Changing a nanobody against Ruminococcus PqqD

The target, coenzyme PQQ synthesis protein D (PqqD) from Ruminococcus, or possibly one domain of it: MKLDPRFLTHETKGEHYMISTSNTSFKGIVKNNETAAFIIECLKSDITESAVVDKLLAEYKDADRKTVERDVTNTISKLRSIGAINE

The starting nanobody, numbered sequentially rather than by an antibody scheme: DVQLVESGGGLVQAGGSLRLSCAASGFTFRDYITYWGRQAPGKGREWVSGIFGEDDDTAYASSVKGRFTISRDNAKNTLYLQMNNLKPEDTALYYCARADDTGGTGMTFLKAHWGQGTQVTVSS

This is the structural model for those sequences.
Amino acid sequence: MKLDPRFLTHETKGEHYMISTSNTSFKGIVKNNETAAFIIECLKSDITESAVVDKLLAEYKDADRKTVERDVTNTISKLRSIGAINE
Amino acid sequence: DVQLVESGGGLVQAGGSLRLSCAASGFTFRDYITYWGRQAPGKGREWVSGIFGEDDDTAYASSVKGRFTISRDNAKNTLYLQMNNLKPEDTALYYCARADDTGGTGMTFLKAHWGQGTQVTVSS
Repeated sequence: MKLDPRFLTHETKGEHYMISTSNTSFKGIVKNNETAAFIIECLKSDITESAVVDKLLAEYKDADRKTVERDVTNTISKLRSIGAINE
Repeated sequence: DVQLVESGGGLVQAGGSLRLSCAASGFTFRDYITYWGRQAPGKGREWVSGIFGEDDDTAYASSVKGRFTISRDNAKNTLYLQMNNLKPEDTALYYCARADDTGGTGMTFLKAHWGQGTQVTVSS
């Protein structure tokens, strides 16, 4: 799975944004917390959900695996619901 | 109340330039994410360019990058879009917008306040 190239990311002053540039619907700007932003950066290359989980656990050594798995699943589900994922 | 009034649209030849203005009242541009969108005939509205914080903290859609420049005059409370090397496909109604941070956790869609738009028509 991979982030759809019609979505741009922008970071400023610790705030993380994703912008839909679709010409079929102007969906505006999405504000992402740090965890969601990390997941979206992983998705800029073709990657599996389990590989995203492993990358999060490697970056955030204090993170609980069960919590990370849930956050990754939920974030990817939200991204799919807005058409941001290419399978 | 919040008002956004766009101006500076018009008819221009391909390769030409225009500068759009958006005057704000009821809020200060400096305090918000502010941006331009556009809607071509028979198409959905698309995002063009925005300022996310400081005046140089800008982003552009790939279709306009290098040709369009967004800027802001905080003393005049006015947002600008300098459009250079205009093409027929840039023909659209151009809107300025303010994004509202509605709070929340994880992924949050920001609501937008839109102006009424200014028409840009690029002839070949």

All structures and binding effects here are computed predictions, not measurements.

1. Q: The binder takes Gly53→Asp and Thr108→Val. Gly53 has no steady contact, while Thr108 pairs backbones with target Lys31. Would swapping the starting design for this variant improve our hit? A: Yes, a predicted improvement, and it becomes the running best. Val108 keeps the pairing, Asp53 hydrogen-bonds to target Thr12, and binder Asp55 gains a salt bridge to target Lys13. Better anchoring of CDR2 may explain the gain.

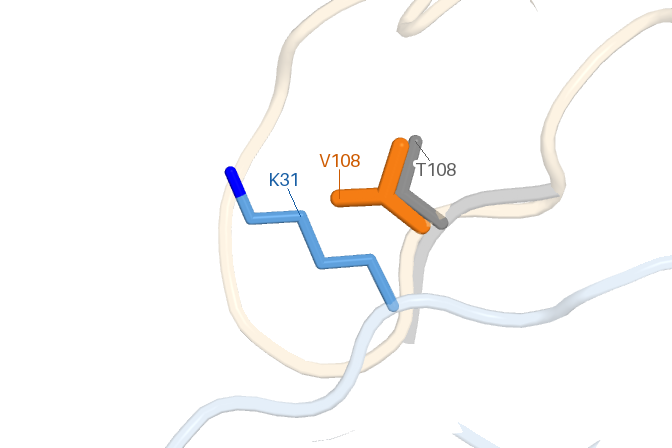
Thr108→Val beside target Lys31, with the old side chain gray, the new one orange and the target blue. Dashes in these pictures mark polar contacts in a single prediction; the text goes by what most predictions agree on, which may be fewer bonds.

2. Q: Binder Phe52 rests on target His10, Tyr17 and Ile19, and binder Ala59 on that same histidine. Would a Phe52→Tyr, Ala59→His variant lose grip? A: Yes, its predicted grip loosens greatly. No reliable pose emerges, so crowding by the larger side chains is only a guess.

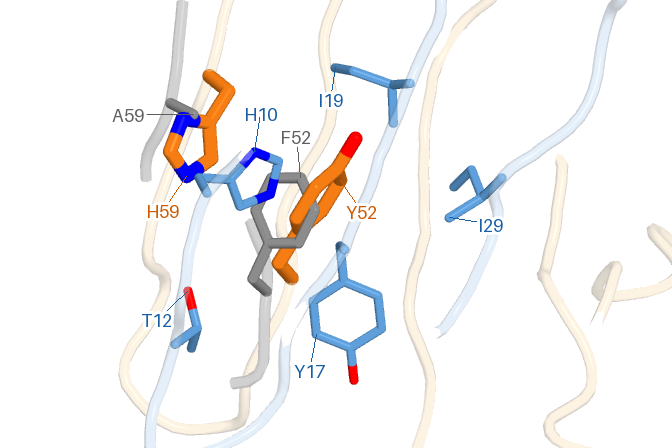
Phe52→Tyr and Ala59→His near target His10, Tyr17 and Ile19.

3. Q: Binder Asp57 hydrogen-bonds to target His10, and binder Met107 lies against target Val30, Lys78 and Leu79. Up, down, or flat: binding after Asp57→Asn and Met107→Ile? A: Far down, in the prediction. Asn57 bonds to target Thr12 instead, while Ile107 keeps methionine's partners and adds target Ala36. These contacts hardly explain so large a drop.

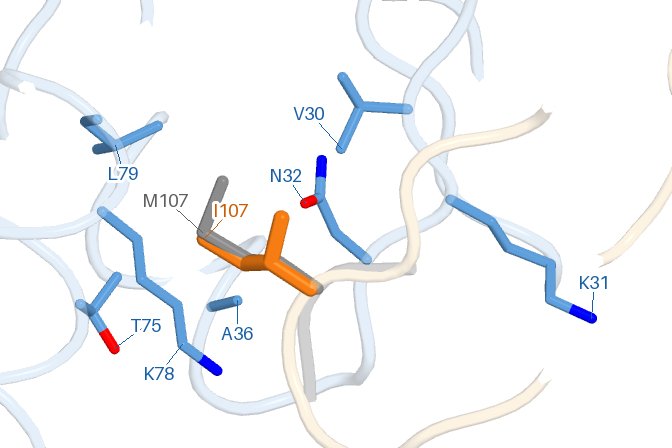
Met107→Ile among target Val30, Ala36, Lys78 and Leu79.

4. Q: Binder Met107 occupies that same patch, and binder Leu110 touches target Ile29. What do Met107→Thr and Leu110→Tyr do to affinity? A: They sharply reduce predicted affinity. Thr107 trades its packing for a hydrogen bond to target Asn32. Tyr110 reaches target Lys31, which loses its salt bridge to binder Asp101. Either loss could matter.

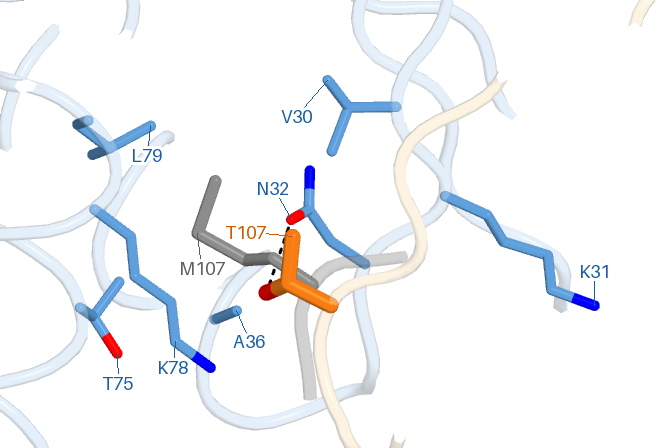
Met107→Thr near target Val30, Asn32, Lys78 and Leu79.

5. Q: Binder Tyr35 touches target Ile29, and binder Asp57 contacts target His10 and Thr12. True or false: Tyr35→Ile with Asp57→Gln strengthens binding. A: False; modelled binding gets much weaker. Both positions keep their packing partners, but the hydrogen bond to target His10 disappears, which may contribute.

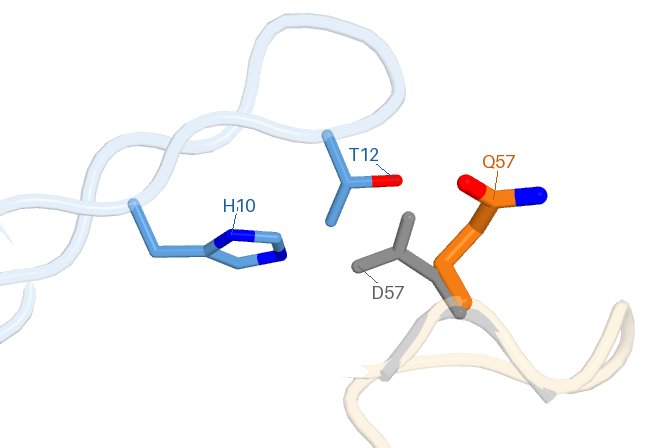
Asp57→Gln beside target His10 and Thr12.

6. Q: Binder Phe52 covers target His10, Tyr17 and Ile19, and binder Asp53 bonds to target Thr12. Would a Phe52→Thr, Asp53→Met variant improve on the running best? A: No, a large predicted setback. Thr52 only grazes the target and Met53 finds no lasting partner. Losing both a broad aromatic surface and a polar anchor is the likely cost.

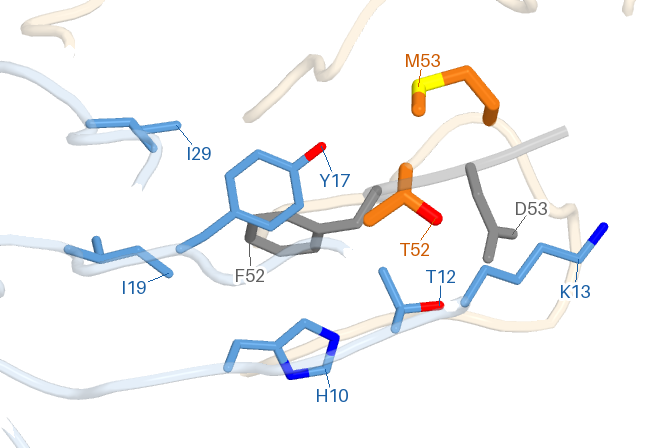
Phe52→Thr and Asp53→Met near target His10, Thr12, Tyr17 and Ile19.

7. Q: Binder Ile33 leans on target Tyr17, and binder Asp55 forms a salt bridge with target Lys13. Would Ile33→Gln and Asp55→Glu loosen the grip? A: Yes, the computed grip loosens greatly. Gln33 adds a hydrogen bond to the tyrosine, but Glu55 makes no steady contact. The longer acid may fit this loop poorly despite its unchanged charge.

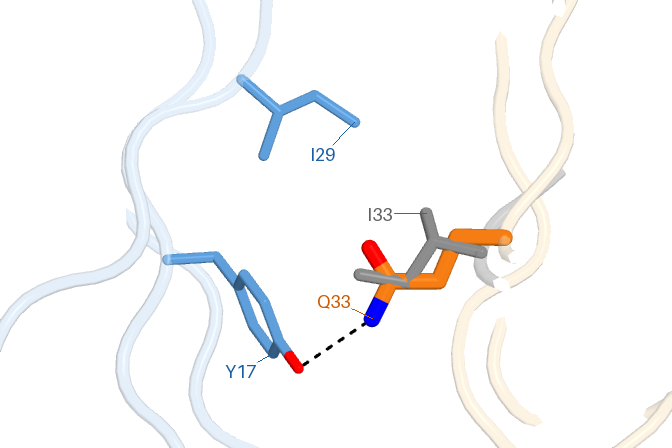
Ile33→Gln beside target Tyr17 and Ile29.

8. Q: Binder Asp53 contacts target Thr12 and Lys13, and binder Gly106 pairs backbones with target Asn33. Up, down, or flat: binding after Asp53→Glu and Gly106→Leu? A: Down, as modelled. Leu106 adds packing against target Thr35 and Ala36. Glu53 bonds to target Tyr17 but approaches target Glu15, and binder Asp55 loses its salt bridge. Poorer charge matching may outweigh the additions.

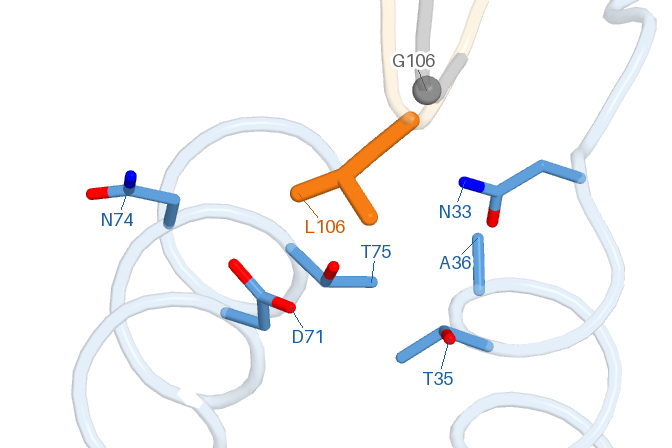
Gly106→Leu near target Asn33, Thr35 and Ala36.

9. Q: Binder Ile33 touches target Tyr17, and binder Met107 touches target Val30, Lys78 and Leu79. What do Ile33→Asp and Met107→Ser do to affinity? A: They greatly reduce expected affinity. The complex has no dependable pose, plausibly because small polar groups replace two hydrophobic ones.

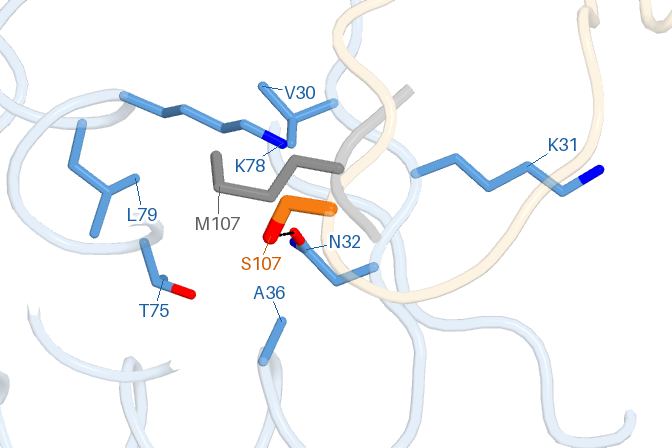
Met107→Ser near target Val30, Lys78 and Leu79.

10. Q: Binder Asp57 bonds to target His10, and binder Val108 pairs backbones with target Lys31. True or false: Asp57→Ser with Val108→Arg strengthens binding. A: False; predicted binding is essentially unchanged, and the running best stays. Ser57 preserves the bond. Arg108 packs against the lysine, but repulsion between their positive charges may cancel the benefit.

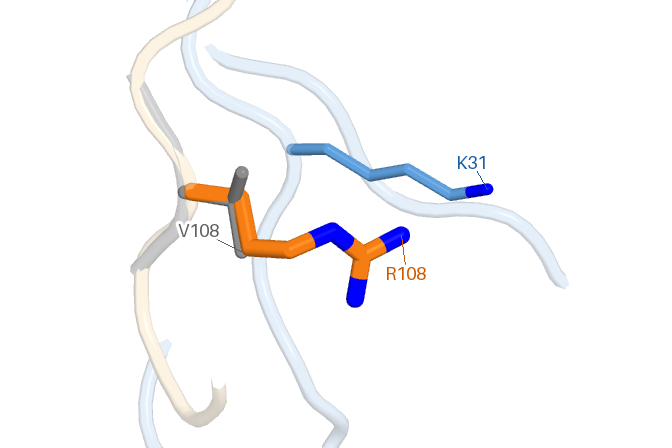
Val108→Arg beside target Lys31.

11. Q: Binder Asp57 bonds to target His10, while binder Ala99 only brushes target Ile29. Would adopting Asp57→Ser and Ala99→Phe improve our hit? A: Yes, a predicted improvement, and both changes carry forward. Ser57 hydrogen-bonds to target His10 and Thr12, and Phe99 lies over target Gly28 and Ile29. The ring probably fills spare room, though no step tests it alone.

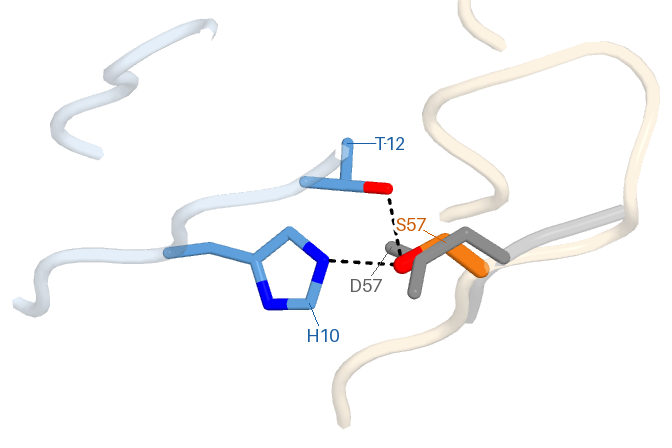
Asp57→Ser beside target His10 and Thr12.

12. Q: Binder Asp55 pairs with target Lys13, and binder Met107 now touches target Val30, Thr75, Lys78 and Leu79. Would an Asp55→Phe, Met107→Gln variant lose grip? A: Yes, its modelled grip loosens. Phe55 touches its lysine but cannot form a salt bridge. Gln107 bonds to target Asn32 but leaves target Val30 and Leu79. Both trades may be unfavorable.

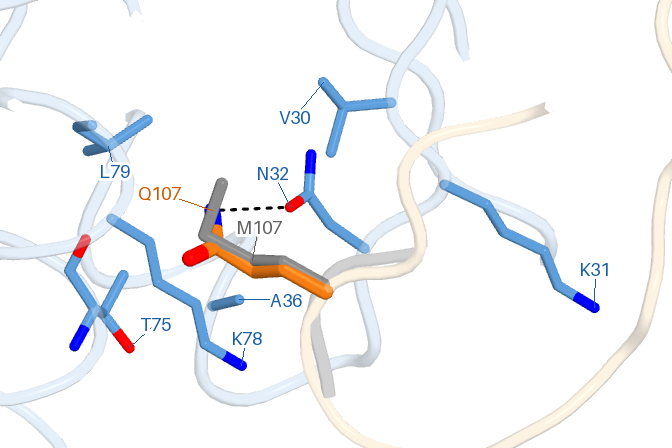
Met107→Gln near target Val30, Asn32, Ala36 and Lys78.

13. Q: Binder Met107 holds the same patch, and binder Leu110 rests on target Ile29 and Lys31. Up, down, or flat: binding after Met107→Asp and Leu110→Tyr? A: Steeply down, by prediction. Asp107 gains a salt bridge to target Lys78, but binder positions 106 and 110 lose their backbone bonds. One charge pair apparently cannot make up for a poorly seated CDR3.

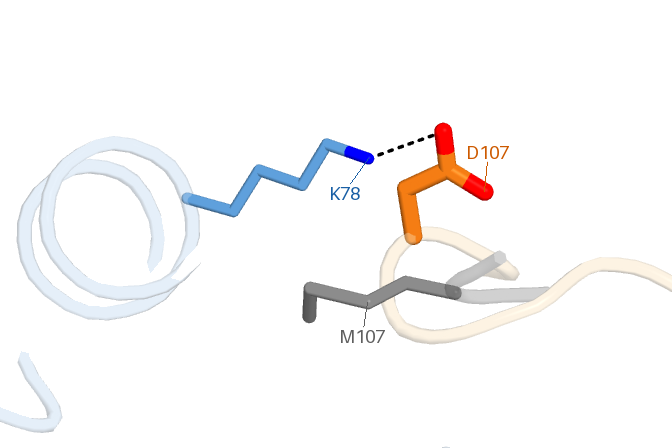
Met107→Asp beside target Lys78, with the old binder laid onto the new pose.

14. Q: Binder Phe99 covers target Gly28 and Ile29, and binder Gly106 bonds to target Asn33. What do Phe99→Ile and Gly106→Asn do to affinity? A: They sharply reduce computed affinity. Asn106 keeps the backbone bond and adds packing, but Ile99 misses target Gly28. Losing the flat ring or the binder glycine's flexibility could be responsible.

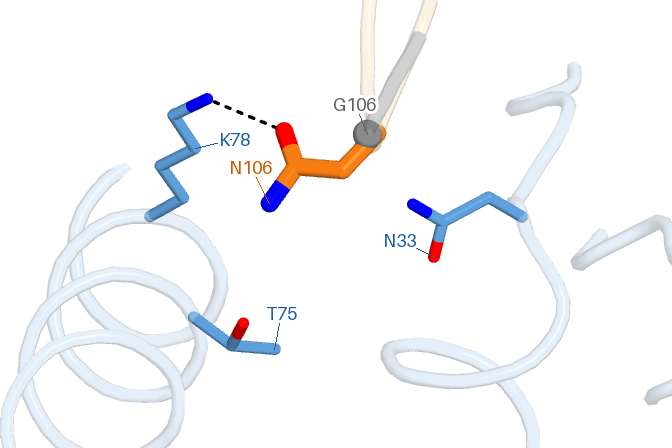
Gly106→Asn near target Asn33, Thr75 and Lys78.

15. Q: Binder Phe52 sits among target His10, Tyr17, Ile19 and Ile29, and binder Met107 in the patch around target Val30. True or false: Phe52→Tyr with Met107→Asn strengthens binding. A: False; predicted binding gets far weaker. No trustworthy pose results, but both sites may tolerate added polarity poorly.

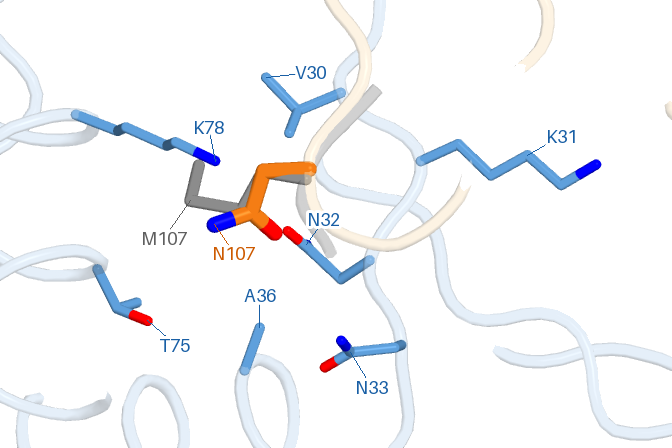
Met107→Asn near target Val30, Asn32 and Lys78.

16. Q: Binder Ile33 touches target Tyr17, and binder Val108 pairs backbones with target Lys31. Would swapping in Ile33→Arg and Val108→Thr improve the running best? A: No, a large predicted setback. Thr108 keeps the pairing. Arg33 hydrogen-bonds to the tyrosine but sits near the lysine, suggesting charge repulsion.

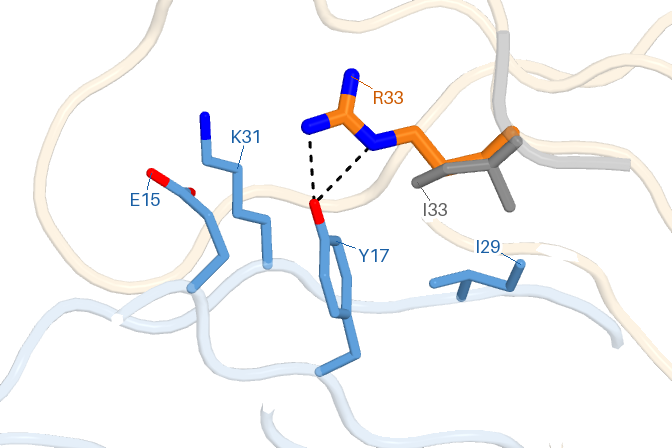
Ile33→Arg near target Glu15, Tyr17 and Lys31.

17. Q: Binder Thr102 and Ala112 make no lasting target contact. Would a Thr102→Pro, Ala112→Pro variant lose grip? A: No, its predicted grip tightens, and it becomes the running best. Neither proline steadily touches the target, although binder Leu110 now reaches target Tyr17. Direct contacts explain little; the prolines may stiffen CDR3 in a useful shape.

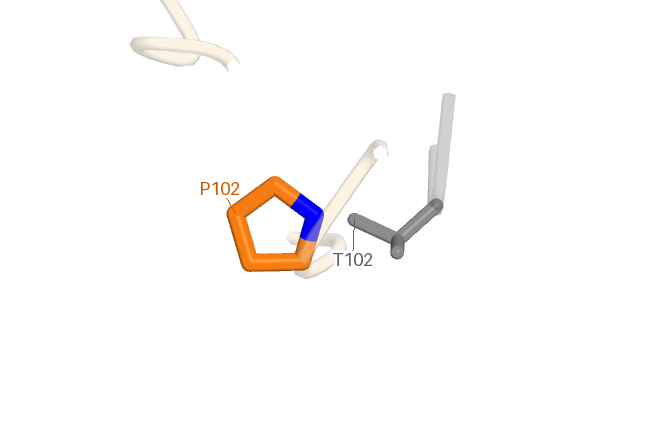
Thr102→Pro, with the old binder laid onto the new pose and no target residue close enough to draw.

18. Q: Binder Asp53 contacts target Thr12 and Lys13, and binder Phe99 covers target Gly28 and Ile29. Up, down, or flat: binding after Asp53→Gly and Phe99→Tyr? A: Far down, as computed. Tyr99 keeps the ring's partners, but Gly53 loses contact and binder Asp55 loses its salt bridge. This fits Asp53 organizing CDR2, though the new hydroxyl may also cost something.

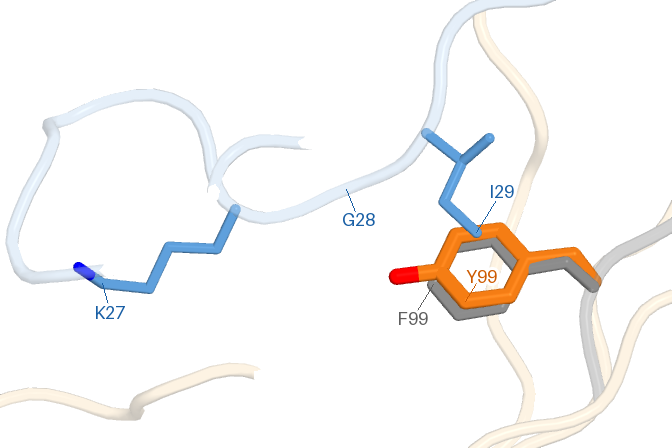
Phe99→Tyr beside target Lys27, Gly28 and Ile29.

19. Q: Binder Phe99 lies on target Gly28 and Ile29, and binder Leu110 on target Tyr17, Ile29 and Lys31. What do Phe99→Met and Leu110→His do to affinity? A: They greatly reduce predicted affinity. Met99 retains both partners, but His110 keeps only target Ile29, and binder Asp101 loses its salt bridge. A polar ring probably fits here less well than leucine.

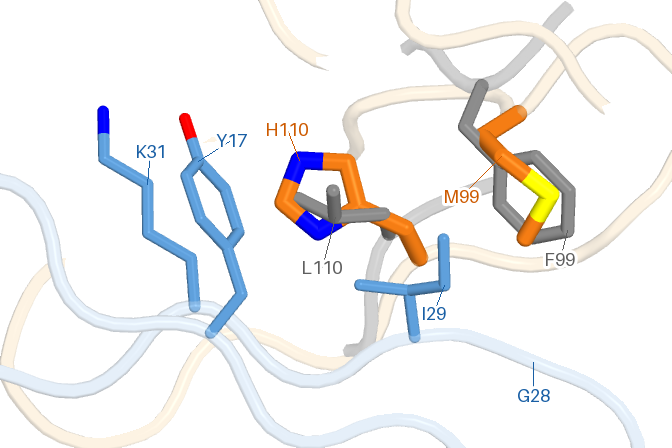
Leu110→His and Phe99→Met near target Tyr17, Gly28, Ile29 and Lys31.

The overall best comes from step 17 and is predicted to bind far better than the start. It carries Gly53→Asp, Asp57→Ser, Ala99→Phe, Thr102→Pro, Thr108→Val and Ala112→Pro.

Its sequence: DVQLVESGGGLVQAGGSLRLSCAASGFTFRDYITYWGRQAPGKGREWVSGIFDEDDSTAYASSVKGRFTISRDNAKNTLYLQMNNLKPEDTALYYCARFDDPGGTGMVFLKPHWGQGTQVTVSS

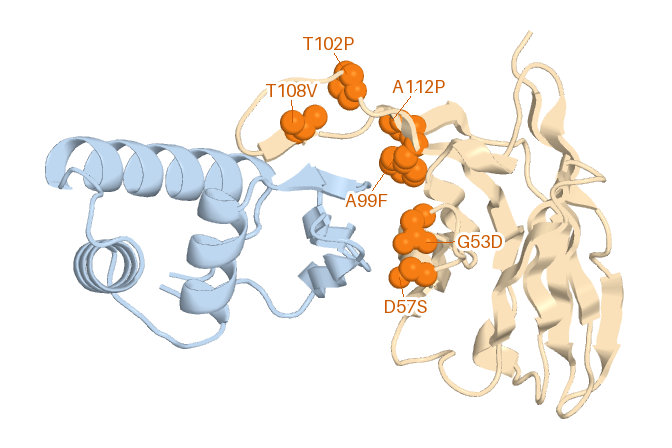
The final complex, with the target pale blue, the binder pale orange and side chains that differ from the start as orange spheres.

Because changes come in pairs, the preference at any single position is an inference. The predictions favor a hydrophobic center, with binder Ile33, Tyr35, Trp47, Phe52, Phe99 and Leu110 covering the target strands around Tyr17, Ile19 and Ile29. Beside it, they favor short polar side chains in CDR2: Ser57 bonding to target His10 and Thr12, and the acids Asp53, Glu54 and Asp55 around target Lys13.

In CDR3, they favor backbone bonds from binder positions 106, 108 and 110 to target Asn33, Lys31 and Ile29, supported by binder Asp101's salt bridge. Binder Met107 and Phe109 supply nonpolar packing around target Val30, and prolines at 102 and 112 may steady the loop.

The predictions disfavor variants that put polar groups at binder positions 33, 52, 107 or 110, lengthen the acids at 53 or 55, enlarge Gly106 or replace Phe99. A new hydrogen bond or salt bridge is not expected to help when it comes at the price of hydrophobic packing.